Scientist: A lone methionine sits among the acidic side chains of this site on a clostridial acyl carrier protein. The binder is an antibody Fv.

Target: MVLEKVKHILAEQFDVEEDNITAEMSIADDLGADSLDVVDLLMSIEDEFEIEVPDGEVDNIKTVGDLVNYIEEHM

Starting design: VH: QVQLVQSGAEVKKPGASVKVSCKGSGYDFDKYKHHWVRQAPGQRLEWIGEISLYFDKTRYNQKFKGRVTLTVDISASTAYMELSSLRSEDTAVYYCARFSYRTNALQIWGQGTLVTVSS VL: DVVMTQSPLSLPVTPGEPASISCRSSQSPVIPWRQRLFNWYLQKPGQSPQLLIYGISNRLSGVPDRFSGSGSGTDFTLKISRVEAEDVGVYYCMQYLQGLFTFGQGTKVEIK

Backbone model:
């Protein structure tokens, strides 16, 4: 499932327990991501799911759930 | 303790095949992707490919496509690299490495396996 | 094909002196931030490579702060502010670009 794979990447990148990650969590506020962390995350996501995230879409991806929905719509 | 332990040195004739193993411990082996890199004597590091069962992906450096096969045995927590139709220029130390999303880099390396191809 | 070119290839350094290693990529990613898939590795004599710097400038935990990375576009630099005996070995840059991990030729750092 896309959500579980996204949680695995997030857990390793941000050094948090995978089971504590929920779709409602804010990538910036709850996981503490700065702009470089978001770039690194999106590069991992693009590579693993073989998708592209254009600059115009980055502002629409604020929560873990937003990221999962984007992936599911474009994979 | 995250660790990668590779099989021992091999000596092969041209035209043969070699299969190098890389046993991982200290992590959920099936959730991580593993890379293979080689280093011929006195030469730079050269990426061979990667395998991820978790993302159902295997990618090869095109230089080796058709001669290299990467596999994983989850029950043994072991990755394998098989290289066929060996040539003298395939003489190298072969490394496995585990990718880390924290660094987006090859953070954990095996000890290396010397493969010697001589006629 | 992506080619990574390091300079110098051999770098003898007096202990306590600075060292600087240059790495140039033959290509730049179309999307600029993808250049961040750029790393530095050290291979000490008789050992496997070890990660030093990731994301151009981030030190891996446990790497001394005398190591610093920088760069953008096609030009990247690793600096060692004061070389110590334990820093000897071959330094490799590496970039992930177009689905390919590409290493530089290596820079051999030795104490003279």
């Amino acid at each position: 499932m896309v959500l579980e794979k996204v949680k695995h990447i997030l857990a390793e990148q941000f050094d948090v327990e995978e089971d504590n990650i929920t779709a409602e969590m804010s990538i910036a506020d709850d996981l503490g991501a700065d702009s470089l962390d978001v770039v690194d995350l999106l590069m991992s996501i693009e590579d693993e799911f073989e998708i592209e995230v254009p600059d115009g879409e980055v502002d629409n991806i604020k929560t873990v759930g937003d990221l999962v929905n984007y992936i599911e719509e474009h994979m | 303790q995250v660790q990668l332990v590779q099989s021992g040195a091999e000596v092969k004739k041209p035209g043969a095949s070699v299969k190098v193993s890389c046993k991982g411990s200290g992590y959920d082996f099936d959730k991580y992707k593993h890379h293979w890199v080689r280093q011929a004597p006195g030469q730079r590091l050269e990426w061979i490919g990667e395998i991820s069962l978790y993302f159902d992906k295997t990618r090869y450096n095109q230089k080796f496509k058709g001669r290299v096969t990467l596999t994983v045995d989850i029950s043994a927590s072991t990755a394998y690299m098989e290289l066929s139709s060996l040539r003298s220029e395939d003489t190298a130390v072969y490394y496995c490495a585990r990718f880390s999303y924290r660094t987006n880099a090859l953070q954990i390396w095996g000890q290396g396996t010397l493969v010697t191809v001589s006629s | 094909d992506v080619v990574m070119t390091q300079s110098p290839l051999s770098l003898p350094v007096t202990p306590g002196e600075p060292a600087s290693i240059s790495c140039r990529s033959s290509q730049s990613p179309v999307i600029p931030w993808r250049q961040r898939l750029f790393n530095w590795y050290l291979q000490k004599p008789g050992q496997s490579p070890q990660l030093l710097i990731y994301g151009i400038s981030n030190r891996l935990s446990g790497v001394p702060d005398r190591f610093s990375g920088s760069g953008s576009g096609t030009d990247f630099t690793l600096k060692i502010s004061r070389v110590e005996a334990e820093d000897v070995g071959v330094y490799y840059c590496m970039q992930y670009l177009q689905g390919l991990f590409t290493f530089g030729q290596g820079t051999k750092v030795e104490i003279k």

Colleague: All structures and binding changes here are computational predictions, unconfirmed by measurement. Binder residues are marked HC or LC, for heavy or light chain, and unmarked residues are the target's. Numbering is sequential along each chain. Each mutant is built on and compared with the baseline, the best design so far.

Scientist: Take HC lysine 33 to tyrosine with HC arginine 102 to glycine. The lysine forms salt bridges with Asp47 and Glu48, the arginine with Asp15. Tell me plainly whether this helps or harms binding.

Colleague: It harms predicted binding greatly. No reliable pose emerges. Losing positive charges against an acidic surface is the likely cause, though neither mutation can be blamed alone.

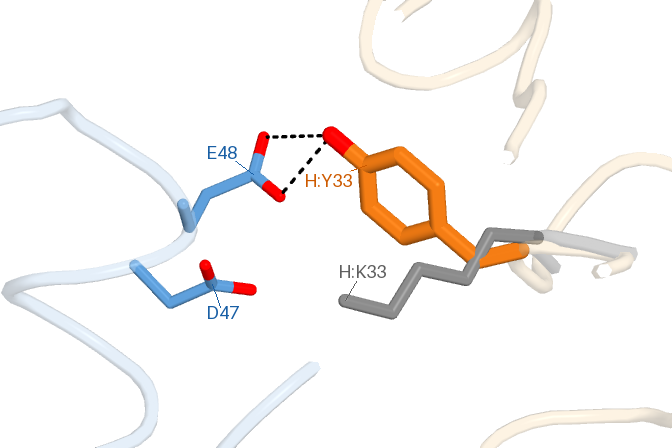
HC lysine 33 to tyrosine, with the old side chain gray, the new one orange, and target residues Asp47 and Glu48 blue. Each close-up shows one of several predicted models, with close polar atoms joined by dashes; only those that persist from model to model count as bonds in the text.

Scientist: HC Tyr32 rests against His8 and Glu12. True or false: HC tyrosine 32 to histidine would favor binding.

Colleague: False; predicted binding is about the same, so the baseline stays. The histidine hydrogen-bonds to Glu12 while HC Ser100 stops doing so, perhaps an even trade.

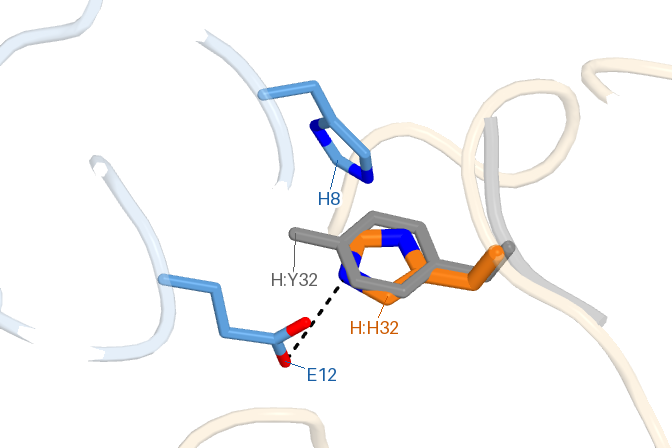
HC tyrosine 32 to histidine, beside His8 and Glu12.

Scientist: HC Tyr54 touches Lys5 and His8. HC Tyr101 lies against Ile9, Glu12, Ser44 and Glu48, hydrogen-bonding to both glutamates. With HC tyrosine 54 to lysine and HC tyrosine 101 to glutamine, would binding suffer?

Colleague: Yes, it is predicted to suffer. The antibody sits differently, with HC Lys54 on Gly32 and HC Gln101 on Asp34. One or both rings probably help hold the original pose.

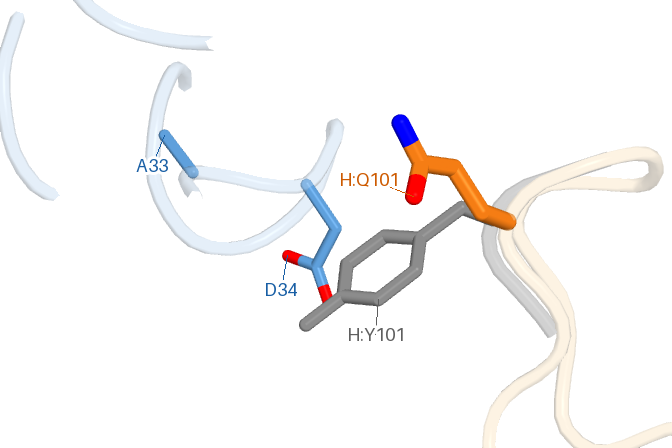
HC tyrosine 101 to glutamine, near Ala33 and Asp34, with the old binder overlaid on the new pose.

Scientist: LC Trp33, in CDR-L1, covers Val39 and Met43. Does LC tryptophan 33 to arginine help or harm?

Colleague: It helps predicted binding, and this becomes the baseline. Arginine keeps both contacts, adds salt bridges to Glu46 and Asp55, and hydrogen-bonds to the Val53 backbone. Its long stem seems to suit the hydrophobic patch while its tip reaches the polar rim.

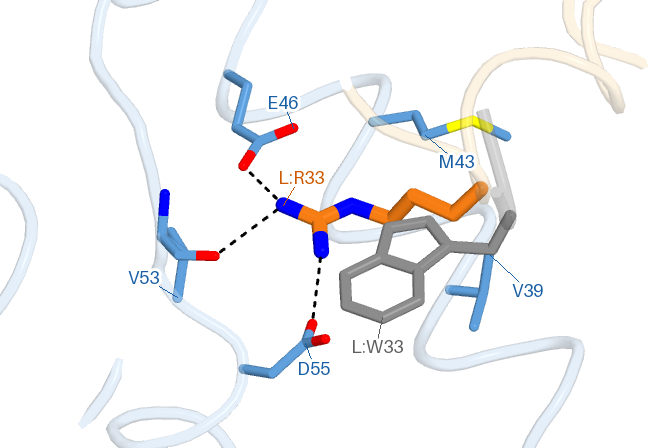
LC tryptophan 33 to arginine, with Val39, Met43, Glu46, Val53 and Asp55.

Scientist: HC Arg102 pairs with Asp15, and LC Tyr96 hydrogen-bonds to Asp47. True or false: HC arginine 102 to lysine plus LC tyrosine 96 to arginine would favor binding.

Colleague: True, by prediction, and both join the baseline. The lysine keeps the Asp15 salt bridge, and LC Arg96 forms one with Asp47. HC Arg59 gains a hydrogen bond to the Asp47 backbone, while HC Asn104 loses one to the Asp40 backbone. The added charge pair may explain the gain, but this mutant cannot separate the mutations.

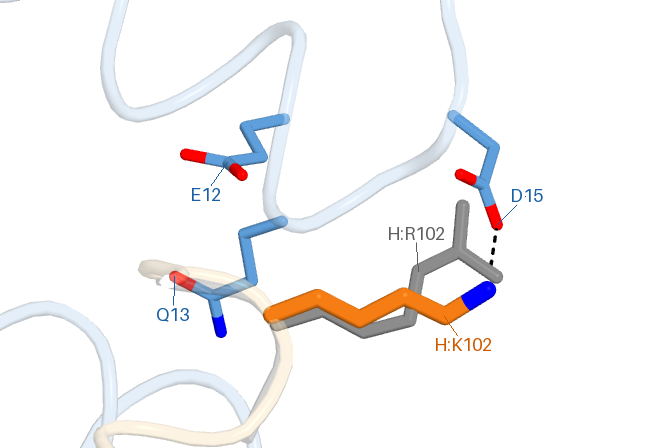
HC arginine 102 to lysine, near Glu12, Gln13 and Asp15.

Scientist: HC Lys33, in CDR-H1, bridges Asp47 and Glu48. With HC lysine 33 to serine, would binding suffer?

Colleague: Yes, predicted binding falls sharply. Serine finds no lasting contact, the pose shifts, and HC Phe55 and HC Lys57 lose contacts too. The lysine's reach and charge appear to anchor this region.

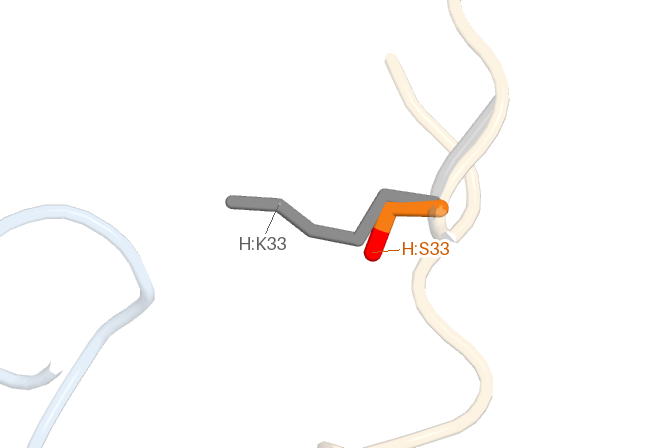
HC lysine 33 to serine, with the old binder overlaid on the new pose.

Scientist: In CDR-H2, HC Tyr54 meets Lys5 and His8, and HC Phe55 nestles among Lys5, Ile9, Glu48 and Phe49. Do HC tyrosine 54 to aspartate and HC phenylalanine 55 to tryptophan together help or harm?

Colleague: They harm modelled binding badly. Aspartate holds nothing, tryptophan keeps the other neighbors but misses Ile9, and HC Lys57 loses its Glu48 salt bridge. The lost ring, the bulkier ring or both could be responsible.

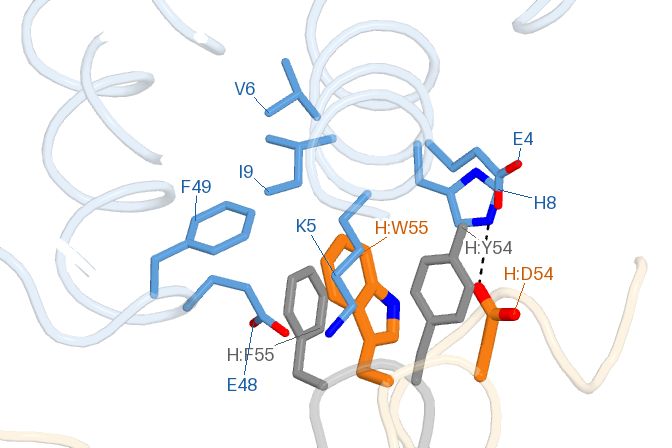
HC tyrosine 54 to aspartate and HC phenylalanine 55 to tryptophan, with Lys5, His8, Ile9, Glu48 and Phe49.

Scientist: LC Arg96, in CDR-L3, pairs with Asp47. True or false: LC arginine 96 to glutamine would favor binding.

Colleague: False; it is expected to disfavor binding. Glutamine makes no stable contact, and Asp47 now lies near the similarly charged HC Glu50. That suggests the arginine both holds Asp47 and eases this repulsion.

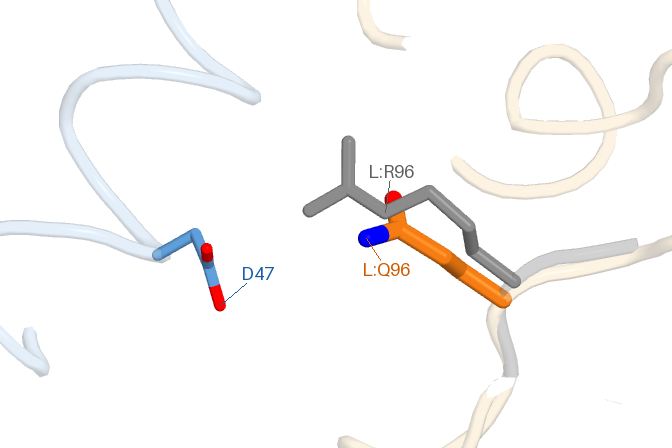
LC arginine 96 to glutamine, with Asp47.

Scientist: HC Phe55 and HC Tyr101 both touch Ile9 and Glu48. With HC phenylalanine 55 to arginine and HC tyrosine 101 to arginine, would binding suffer?

Colleague: Yes, severely in the prediction, which yields no trustworthy pose. Even on an acidic target, positive charge apparently cannot replace this pair of rings.

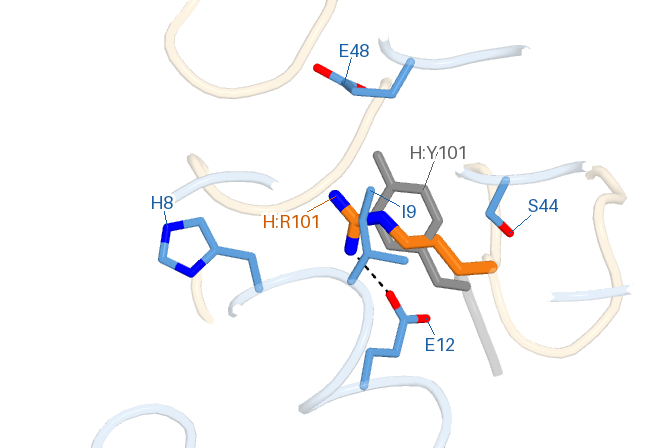
HC tyrosine 101 to arginine, with His8, Ile9, Glu12, Ser44 and Glu48.

Scientist: HC Lys33 pairs with Asp47 and Glu48, while LC Arg36 touches Leu36 and pairs with Asp40. Tell me whether HC lysine 33 to phenylalanine with LC arginine 36 to serine helps or harms.

Colleague: It harms computed binding greatly, leaving the pose uncertain. Losing the lysine could be enough, so this says little about LC Arg36 itself.

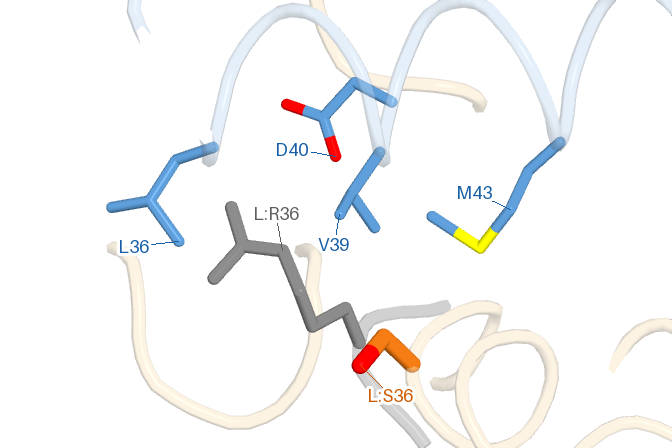
LC arginine 36 to serine, with Leu36, Val39, Asp40 and Met43.

Scientist: HC Phe55 contacts Lys5, Ile9, Glu48 and Phe49. True or false: HC phenylalanine 55 to leucine would favor binding.

Colleague: False; predicted binding is far weaker. Leucine retains Lys5 and Glu48 but reaches neither Ile9 nor Phe49, and neighboring contacts rearrange. Being hydrophobic seems insufficient without the phenyl ring's shape and reach.

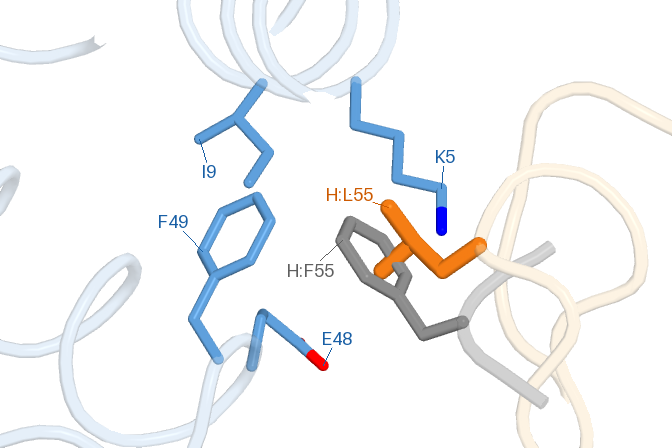
HC phenylalanine 55 to leucine, with Lys5, Ile9, Glu48 and Phe49.

Scientist: HC lysine 33 to asparagine puts an amide in place of the partner of Asp47 and Glu48. Would binding suffer?

Colleague: Yes, modelled binding weakens. The antibody adopts another pose, where the asparagine only grazes Ser35. A short, neutral side chain probably cannot stand in for the charged one.

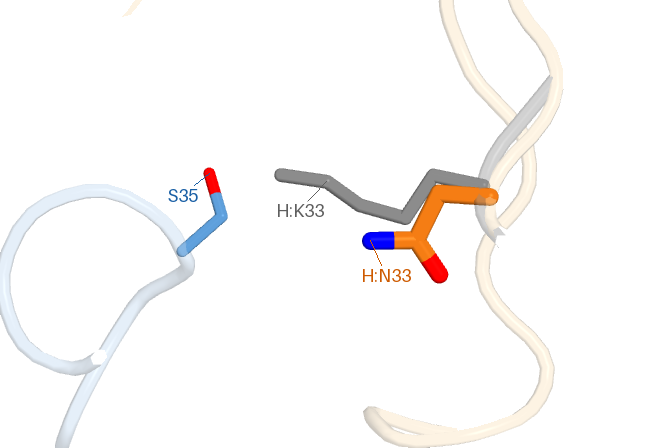
HC lysine 33 to asparagine, near Ser35, with the old binder overlaid on the new pose.

Scientist: In CDR-H3, HC Asn104 hydrogen-bonds to Ser44, and HC Gln107 has no regular target partner. Do HC asparagine 104 to arginine and HC glutamine 107 to aspartate help or harm?

Colleague: They harm predicted binding greatly. The arginine trades Ser44 for contact with Met43 and a salt bridge to Asp40, and the aspartate stays unengaged. Elsewhere some contacts form, but HC Tyr32 leaves His8 and HC Lys57 loses its Glu48 bridge. These mixed changes don't explain so large a drop.

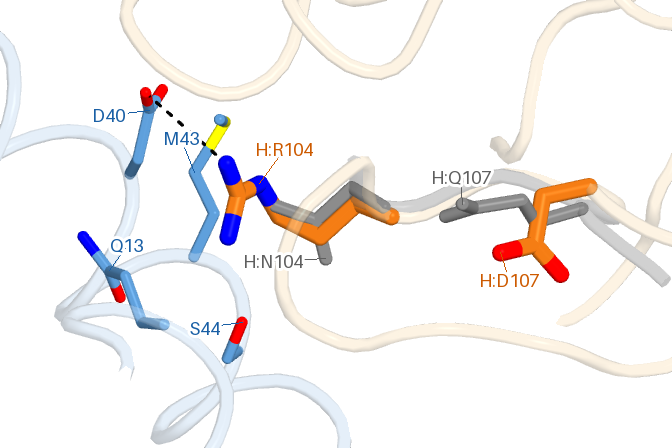
HC asparagine 104 to arginine and HC glutamine 107 to aspartate, with Gln13, Asp40, Met43 and Ser44.

Scientist: HC Tyr54 leans on Lys5 and His8. True or false: HC tyrosine 54 to phenylalanine would favor binding.

Colleague: False; computed binding is essentially unaffected, and tyrosine stays. Phenylalanine keeps both contacts, although HC Ser100 loses its hydrogen bond to Glu12. The hydroxyl looks dispensable.

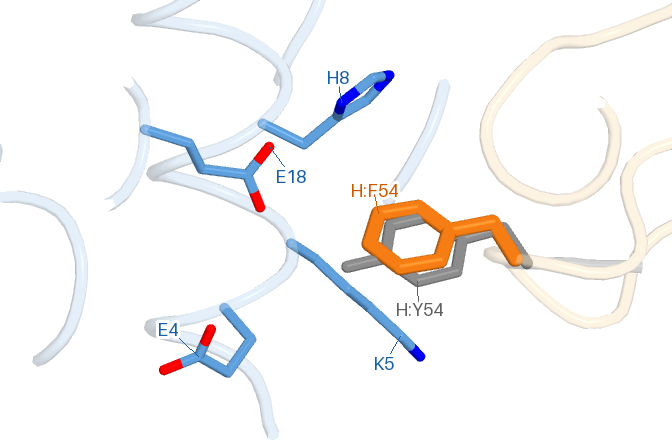
HC tyrosine 54 to phenylalanine, with Glu4, Lys5, His8 and Glu18.

Scientist: HC Asp30 makes no lasting target contact. LC Arg33 covers Val39 and Met43 and bonds to Glu46, Asp55 and the Val53 backbone. With HC aspartate 30 to tyrosine and LC arginine 33 to tyrosine, would binding suffer?

Colleague: No, predicted binding actually improves, and both are kept. LC Tyr33 still covers Val39 and Met43 and hydrogen-bonds to Glu46, while HC Tyr30 remains unengaged. Asp47 gains a salt bridge with LC Arg34 but loses those with HC Lys33 and HC Arg59. The contacts offer no clear explanation; the ring's fit or the removal of a negative charge might contribute.

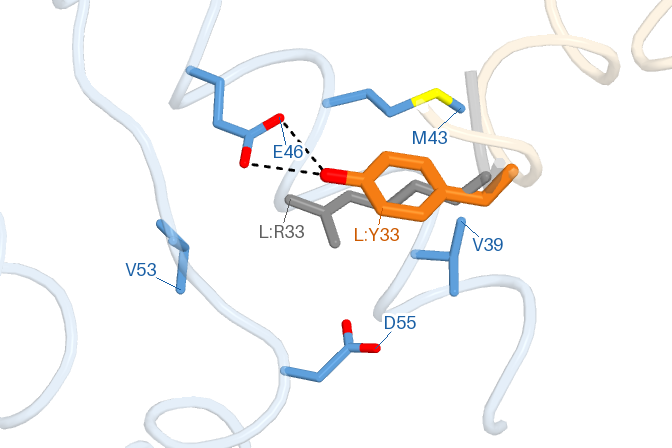
LC arginine 33 to tyrosine, with Val39, Met43, Glu46, Val53 and Asp55.

Scientist: HC phenylalanine 55 to alanine and HC tyrosine 101 to asparagine replace the rings against Ile9 and Glu48. Plainly, do they help or harm?

Colleague: They harm predicted binding severely, and no dependable pose remains. Small side chains presumably leave the surface around Ile9 uncovered.

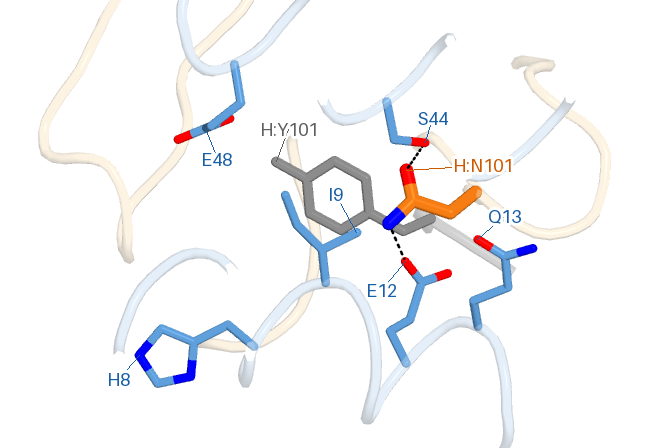
HC tyrosine 101 to asparagine, with Ile9, Glu12, Ser44 and Glu48.

Scientist: Which design comes out best overall?

Colleague: The one carrying HC Tyr30, HC Lys102, LC Tyr33 and LC Arg96. It is predicted to bind far better than the start, with a confidently modelled interface.

Its sequence: VH: QVQLVQSGAEVKKPGASVKVSCKGSGYDFYKYKHHWVRQAPGQRLEWIGEISLYFDKTRYNQKFKGRVTLTVDISASTAYMELSSLRSEDTAVYYCARFSYKTNALQIWGQGTLVTVSS VL: DVVMTQSPLSLPVTPGEPASISCRSSQSPVIPYRQRLFNWYLQKPGQSPQLLIYGISNRLSGVPDRFSGSGSGTDFTLKISRVEAEDVGVYYCMQRLQGLFTFGQGTKVEIK

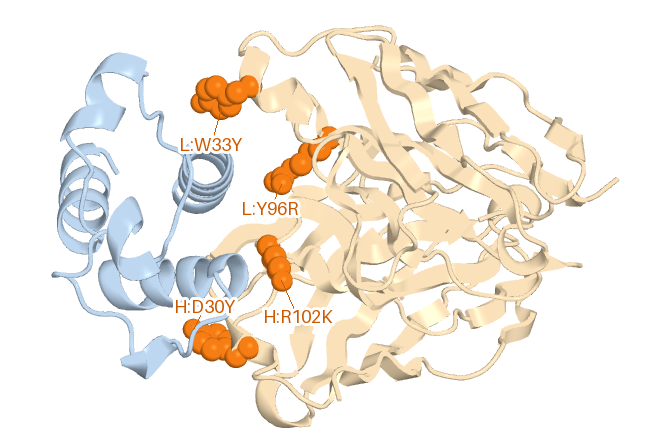
The final complex, with the target pale blue, the binder pale orange, and side chains that differ from the start as orange spheres.

Scientist: So what does this target want from a binder?

Colleague: The predictions favor rings on its helices and well-placed positive charges against its acids. The firmest evidence, from single mutations, supports phenylalanine at HC 55 against Ile9 and Phe49, lysine at HC 33 against Glu48, and arginine at LC 96 against Asp47. HC Tyr101 also looks central, though it is never changed alone.

At LC 33, they favor a side chain that covers Val39 and Met43 while offering Glu46 a polar partner. HC 54 accepts tyrosine or phenylalanine, and a positive residue at HC 102 keeps the bridge to Asp15.

They argue against neutral residues at HC 33, leucine at HC 55, and replacing the central pair of rings with small or charged side chains. Adding arginine is no general remedy: the favored designs gain polar contacts while keeping the aromatic packing around Ile9 intact.